Redesigning a minibinder for an archaeal Roadblock/LAMTOR2 protein

The target is a Roadblock/LAMTOR2 domain-containing protein from unclassified Candidatus Bathyarchaeota.

Target sequence: MSREERVLEALKESEDGLTIQEVIRKTGISKTAAIKYLATFKMAGKADFVESGPTRLWRLVTHKRVKKPSGKGGILKSLLRELTERADLTGSAIVKGEGVVLAAVLPKNMDYDKLETLASSLMRAGVRSIELAGMERFEEITVKGSKGRILALNEDGTFLIAFCKPDTMLGSVKLEMEELSKRIREALDSE

Starting minibinder: SAEETLDEIILFLHMQFIKAAYQGRALGPEDIRREWERTKRVLGVNVSFEEVEKIFEEVRREFNQ

Here is the predicted structure of the unmutated complex.
């Protein structure tokens, strides 16, 4: 088992999160390496820490839909299904922060871990590119591959992601996504 | 504590190396001085940049593995 996998497994086994010292103890990995993997997971949106007094507890980013079988997750999932059907998408997602998946219609051969990594990568690339270019606020990114396209819109820190077929008309997809963004904001603001 | 302060320095450095890797740039100690001074104030730690610099190469070696 790799050092990275050992850190990941330690976090998976913890219910309340781990301090860095607990990660070191559970994994037998040096402090510098353990912190490397924790930082890597944080930048990928897979892990984060919470402050509990003077202590930081590291834990995996959880899927709210999995822990809550209904509620806002159900509403968001219904909105994504509507978008996916109307725009003939292969999948869609709503992501908040640095990779927290709030809801998804998963494309084939994709799981939540891959989705979170993909979303985190897109958001970081978009934010950093716009910052370096002096263009202030990252609003959208499109990535075209030979077998599909990915479109992500940033709505005040909530990202709407569309997985498109290679021949999809992006203009119509953007219009549908913008309309959906209004409904998503309403759903999130109602708490 | 001194151990918690060391953890913060190591975390700070790894975050800087990860950001630089995303940007396709190499990172030297002087590239992070301003950001460390800001981080020092936020954390309320009394650790000079020279202390961070002593640890820089160890973290760089681990990051590049």
């Amino acid at each position: 088992m790799s050092r990275e996998e050992r850190v990941l497994e330690a976090l998976k086994e913890s219910e309340d999160g781990l301090t860095i010292q607990e990660v070191i103890r559970k994994t037998g990995i040096s402090k510098t390496a353990a912190i490397k993997y924790l930082a890597t997971f944080k930048m990928a949106g897979k892990a984060d820490f919470v402050e509990s007094g003077p202590t930081r507890l590291w834990r995996l980013v959880t899927h709210k839909r999995v822990k809550k079988p209904s509620g806002k997750g159900g509403i968001l999932k219904s909105l994504l299904r509507e978008l996916t059907e109307r725009a003939d998408l292969t999948g869609s997602a709503i992501v908040k922060g640095e990779g927290v998946v709030l809801a998804a219609v998963l494309p084939k051969n994709m799981d939540y871990d891959k989705l979170e990594t993909l979303a985190s990568s897109l958001m970081r690339a978009g934010v950093r590119s716009i910052e370096l270019a002096g263009m202030e606020r990252f609003e959208e990114i499109t990535v075209k591959g030979s077998k599909g396209r990915i479109l992500a819109l940033n709505e005040d820190g909530t990202f709407l992601i569309a997985f498109c077929k290679p021949d999809t008309m992006l203009g119509s997809v953007k219009l549908e996504m913008e309309e959906l963004s209004k409904r998503i904001r309403e759903a999130l603001d109602s708490e | 504590s001194a151990e918690e302060t060391l953890d913060e320095i190591i975390l700070f450095l790894h975050m800087q190396f990860i950001k630089a890797a995303y940007q396709g740039r190499a990172l030297g100690p002087e590239d992070i001085r301003r950001e460390w001074e800001r981080t020092k104030r936020v954390l309320g730690v009394n650790v000079s940049f020279e202390e961070v610099e002593k640890i820089f190469e160890e973290v760089r070696r681990e990051f590049n593995q």

All structures and binding effects here are computational predictions; none comes from a laboratory measurement.

1. If the binder carries L6H/F63L, does its predicted binding get stronger? No, it weakens sharply. In the starting design, our first baseline, L6 rests against target K31 from the binder's first helix, while F63, in the third, grazes target K36. The variant has no reliable pose, so its contacts are unknown. A polar histidine may suit the greasy stem of K31 less well than leucine.

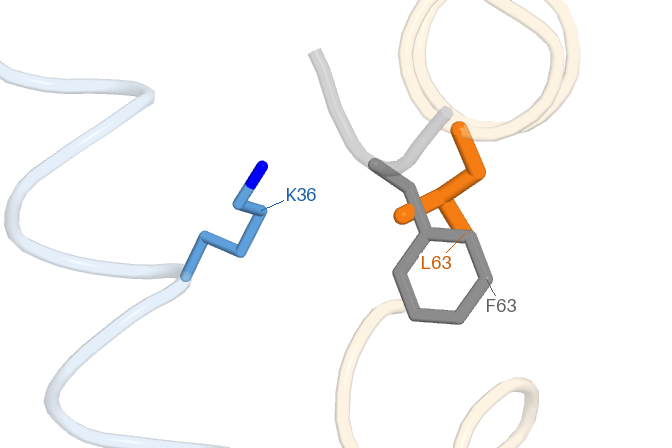
F63L beside target K36, with the old side chain in gray, the new one in orange and target residues in blue. Dashes in these pictures mark polar contacts in a single prediction; a bond that most other predictions lack is treated as absent in the text.

2. Does E3W/I10V/F63M weaken or strengthen the modelled grip? It weakens it greatly, leaving no convincing pose. Binder E3 hydrogen bonds to target Q21 and forms a salt bridge with K31, a charge pairing tryptophan cannot make. Valine also shortens I10, which lies against target K31, T32 and I35. Either change could matter, as could F63M.

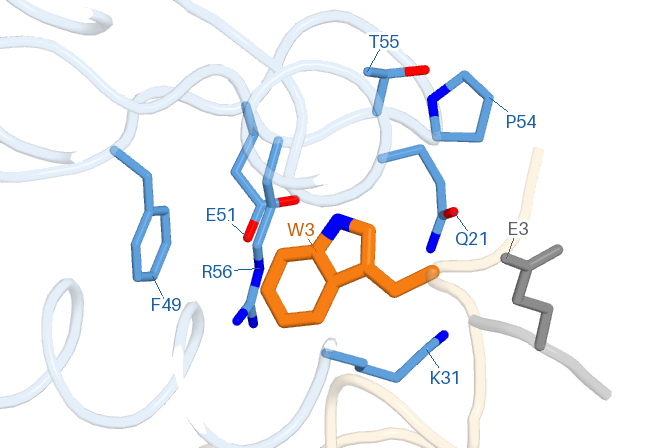
E3W overlaid on the earlier pose, near target Q21, K31 and R56.

3. Is H14F/Q23R worth pursuing? Yes, it is predicted to bind far better and becomes the baseline. In the first helix, F14 gives up histidine's hydrogen bond to the target T32 backbone and packs against T32, I35 and K36, a patch that plausibly prefers a nonpolar ring. Where Q23 only brushed target L132, R23 makes a salt bridge and hydrogen bond with D156. The pose shifts, bringing binder I18 onto target T40 and K19 onto M43. This round cannot divide the credit.

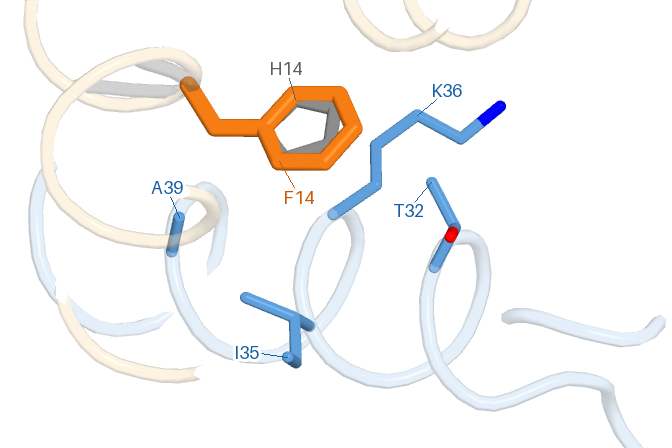
H14F in the new pose, among target T32, I35, K36 and A39.

4. Would L11F/A21P be expected to tighten binding? No, it loosens it. Binder L11 sits against target I35, A39 and W58. Phenylalanine keeps those neighbors and reaches K42, while binder M15 loses its contact with K42. P21 remains peripheral, and binder Y22 picks up target V127, G157 and F159. The contacts don't explain the decline, though proline may strain the first helix.

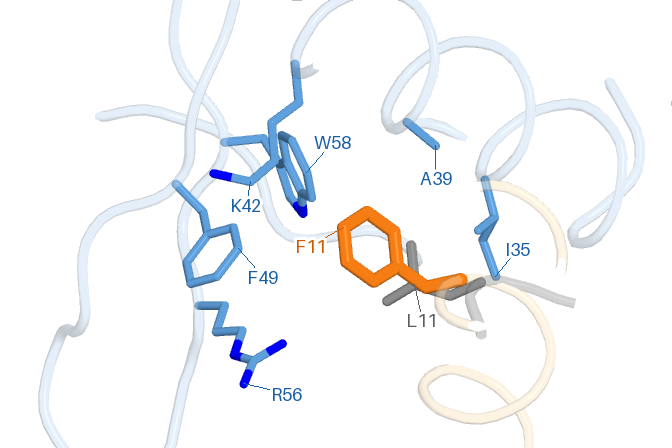
L11F with target I35, A39, K42 and W58.

5. What does E4L/I18E/Y22F do to the predicted grip? It weakens it considerably, and the pose moves. Binder I18 lies across target A39, T40 and M43; glutamate hydrogen bonds to T40 but loses A39, and its charge may be unwelcome on this largely nonpolar surface. F22 drops tyrosine's contacts with target G97, E98 and N154, and binder K19 leaves M43. Position 4 only skims target P54 either way.

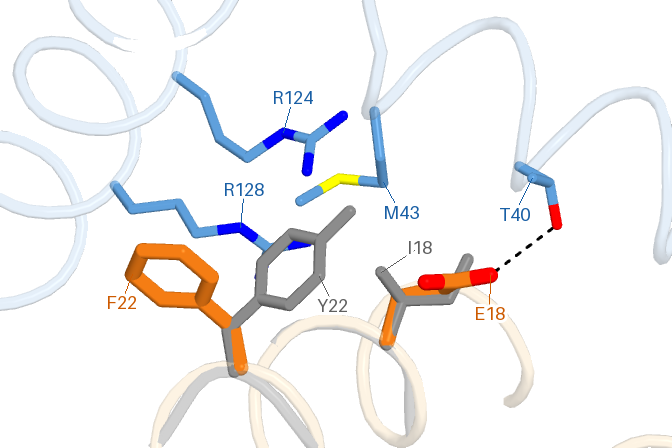
I18E and Y22F in the new pose, with target T40, M43, R124 and R128.

6. Is E4D/F14M/L43T a promising variant? No, its computed binding is far worse, with no dependable pose. Binder E4 and second-helix L43 hardly reach the target, whereas F14 is seated on target T32, I35 and K36. Flexible methionine may fill that site less well than a flat ring, although threonine at 43 could also destabilize the binder's helix.

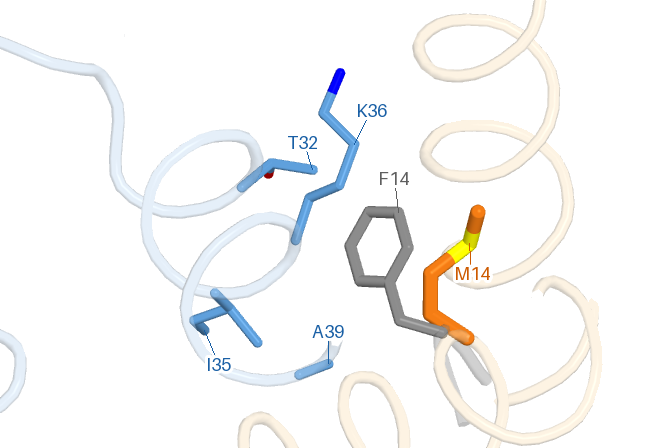
F14M overlaid on the earlier pose, beside target T32, I35 and K36.

7. With F14Y/L43T/F63Y, does predicted binding improve? No, it falls steeply, and again the model cannot place the binder with confidence. Tyrosine keeps the ring at 14 but adds a hydroxyl, which may be awkward to accommodate near target I35. Since L43T appears in this round and the previous one, neither loss can be pinned on position 14.

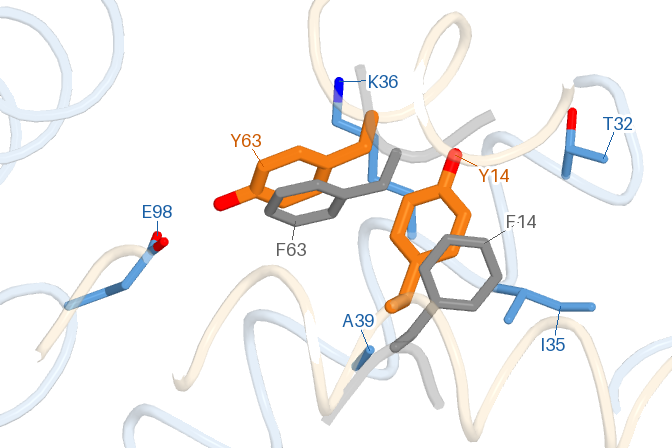
F14Y and F63Y with target T32, I35, K36 and A39.

8. Does I10A/E62T loosen or tighten the modelled hold? It loosens it a great deal. From the third helix, binder E62 packs on target T32, A33 and K36 and forms a salt bridge with K36. Short, neutral threonine keeps only the T32 contact and a backbone hydrogen bond to K36, so the lost reach and charge are a likely cause. A10 still touches target I35, but the pose shifts, breaking binder E3's hydrogen bond to Q21 and M15's contact with A39.

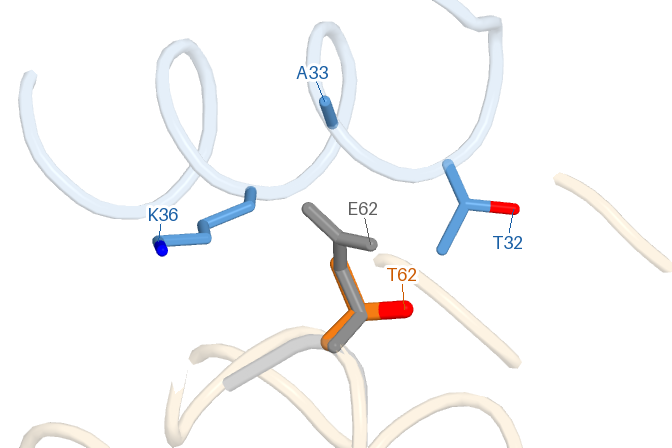
E62T in the new pose, beside target T32, A33 and K36.

9. Is A21L/R23Q worth taking further? No, it is expected to bind much worse and has no trustworthy pose. Restoring glutamine at 23 removes the charge that pairs with target D156. Leucine adds bulk at 21, where alanine only grazes target V127. Either the missing salt bridge or crowding could be responsible.

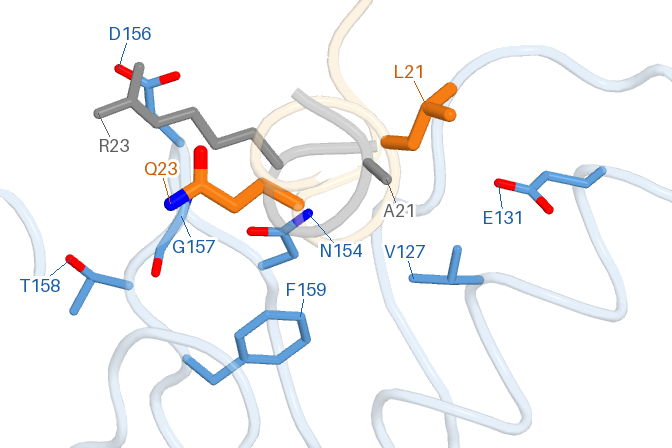
R23Q and A21L overlaid on the earlier pose, near target V127, E131 and D156.

10. If the binder takes on G24E/F63M, does computed binding strengthen? No, it drops sharply, and no clear pose emerges. G24, in the loop after the first helix, makes backbone hydrogen bonds with target R137 and F138. Glycine permits turns that other residues resist, so glutamate may distort the loop. F63M, at the interface's edge, remains a suspect too.

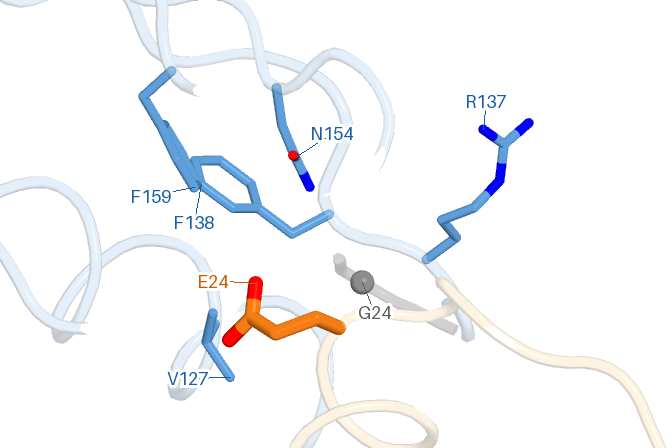
G24E overlaid on the earlier pose, near target R137 and F138.

11. Is the predicted grip weaker or stronger with I18Q/G24Q? Much weaker. Binder Q18 still touches target A39 and M43 and trades packing on T40 for a hydrogen bond. Q24 leans on target R137 and hydrogen bonds to the F138 backbone. These contacts offer no obvious explanation, but the result echoes rounds 5 and 10, suggesting that 18 prefers a nonpolar residue, 24 prefers glycine, or both.

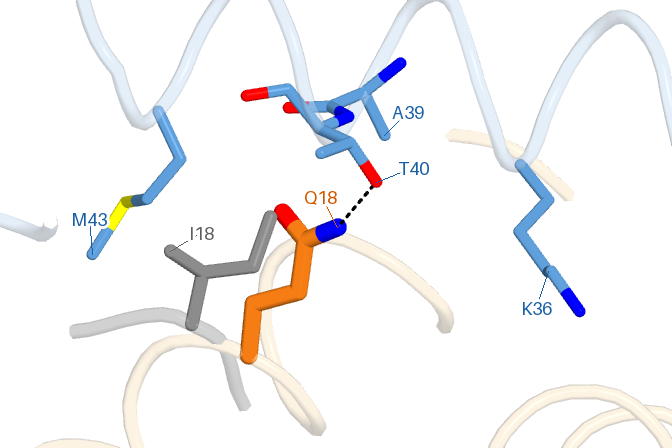
I18Q with target K36, A39, T40 and M43.

12. Does D7S/I10E/L11I merit a follow-up? No, modelled binding is far poorer, without a credible pose. All three positions face target I35. Serine cannot reproduce binder D7's salt bridge to target K31, glutamate puts a charge where I10 supplied a greasy surface, and isoleucine reshapes the side chain that meets target A39 and W58. Any of these could disrupt the fit.

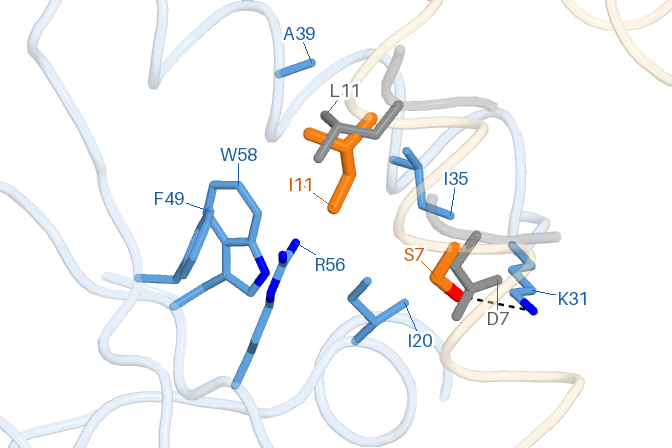
L11I and D7S with target I20, K31, I35 and W58.

13. Would E3R/M15Q raise predicted affinity? No, it lowers it greatly, and the binder's placement becomes uncertain. Arginine reverses the charge facing target K31, probably turning attraction into repulsion. Glutamine also replaces the methionine lying on target A39, K42 and M43, and its share of the loss is unknown.

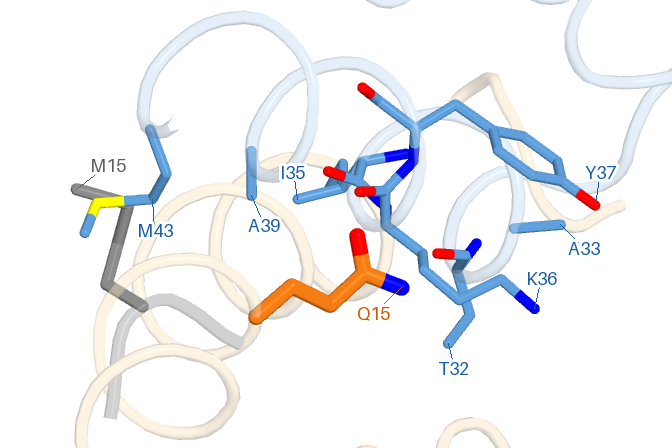
M15Q overlaid on the earlier pose, near target K36, A39 and M43.

14. Does E3R/K19R/R25K help or hurt the computed grip? It hurts badly, again with no reliable pose. Two swaps conserve charge: binder K19 rests on target M43, and loop residue R25 sits near the like-charged target R137. That makes the repeated reversal at position 3 the leading suspect, consistent with target K31 favoring an acidic partner.

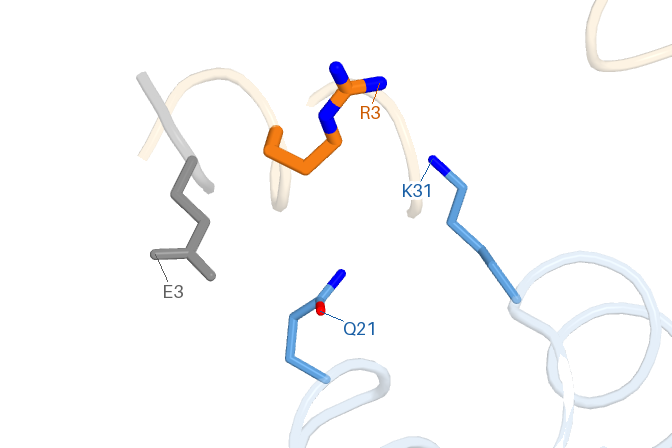
E3R beside target Q21 and K31.

15. Is Y22R/R23Q/E35L worth pursuing? Yes, it is predicted to bind better and is the new baseline. The pose shifts, and R22 leaves tyrosine's partners, target G97, E98 and N154, to pack on M43 and hydrogen bond to its backbone. Arginine's long stem and polar tip suit that double job. Binder E58 gains target T32, while M15 loses A39 and K19 loses M43. Neither Q23 nor second-helix L35 holds a steady target contact. The D156 salt bridge is thus dispensable here, which hints that F14 mattered in round 3.

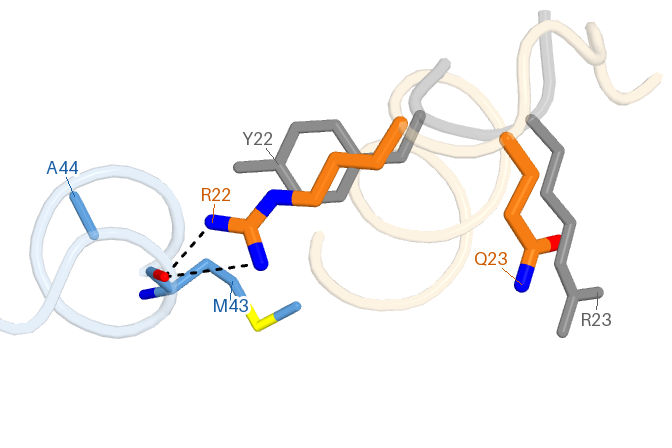
Y22R and R23Q in the new pose, with target M43 and A44.

16. If the binder carries E8S/M15E/F63W, does its modelled binding get stronger? Yes, it does, and this variant takes over as the baseline. Like methionine, E15 packs on target M43, but it turns the contact with K42 into a salt bridge, a plausible source of the gain. S8 replaces glutamate's salt bridge to target R56 with a hydrogen bond, and W63 only brushes target K36, as phenylalanine did.

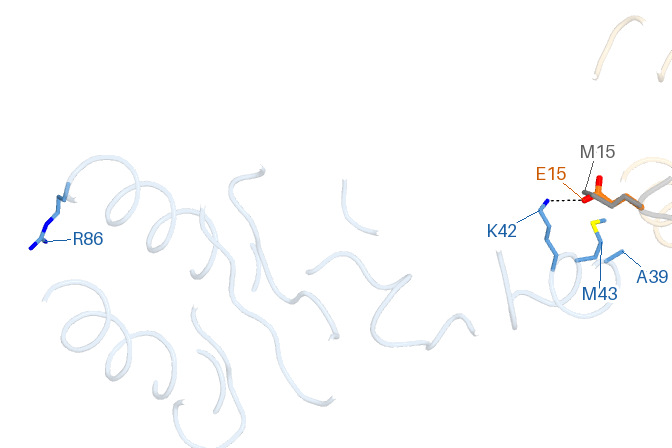
M15E with target A39, K42, M43 and R86.

17. Does S8R/F14H/W63F weaken or strengthen the predicted grip? It weakens it markedly. Binder R8 places a positive charge against target R56, where serine made a hydrogen bond. H14 recovers its bond to the target T32 backbone but no longer packs on that residue. The pose shifts, adding binder I10 contacts with target K31 and T32, while position 63 stays marginal. Repulsion and loss of the nonpolar ring are both reasonable explanations.

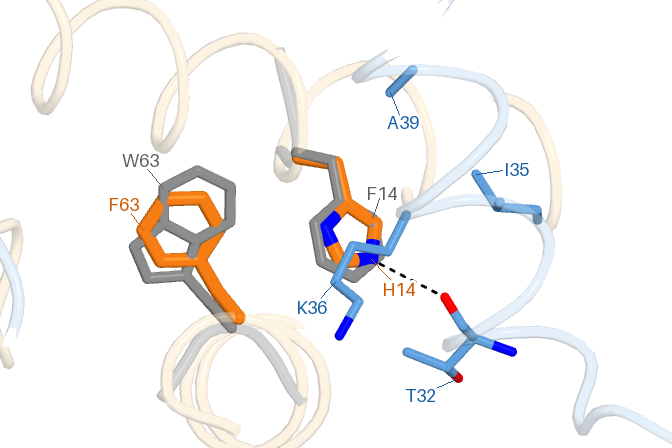
F14H and W63F in the new pose, with target T32, I35, K36 and A39.

The best design overall comes from round 16. It carries E8S/H14F/M15E/Y22R/E35L/F63W, with position 23 back at glutamine. It has a confidently modelled interface and is predicted to bind far better than the start.

Final sequence: SAEETLDSIILFLFEQFIKAARQGRALGPEDIRRLWERTKRVLGVNVSFEEVEKIFEEVRREWNQ

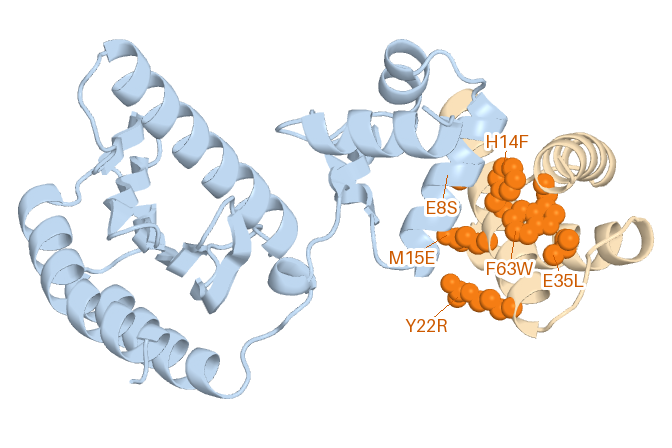
The final complex, with the target in pale blue, the binder in pale orange and side chains that differ from the start as orange spheres.

So what does this target want? Every round combines swaps, so single-position preferences are inferences. The predictions favor a binder helix with a nonpolar face laid along the target helix spanning K31 to M43. Binder I10, L11 and F14 gather around target I35, with L11 also reaching W58, and I18 covers A39, T40 and M43.

Around that core, they favor acids opposite the target's positive charges: binder E3 and D7 at K31, E15 at K42, and E62 at K36 and R3. Hydrogen bonds complete the rim, from binder S8 to target R56, E58 to T32, and R22 to the backbone of M43, a residue binder K19 also packs against in the final model.

The predictions argue against arginine at binder positions 3 or 8, polar residues at 10, 14 or 18, and a short, neutral side chain at 62. They also suggest keeping alanine at 21 and glycine at 24. An extra hydrogen bond is a poor guide by itself, since the variants that gain one at 14 or 18 at the expense of nonpolar packing are all predicted to bind worse.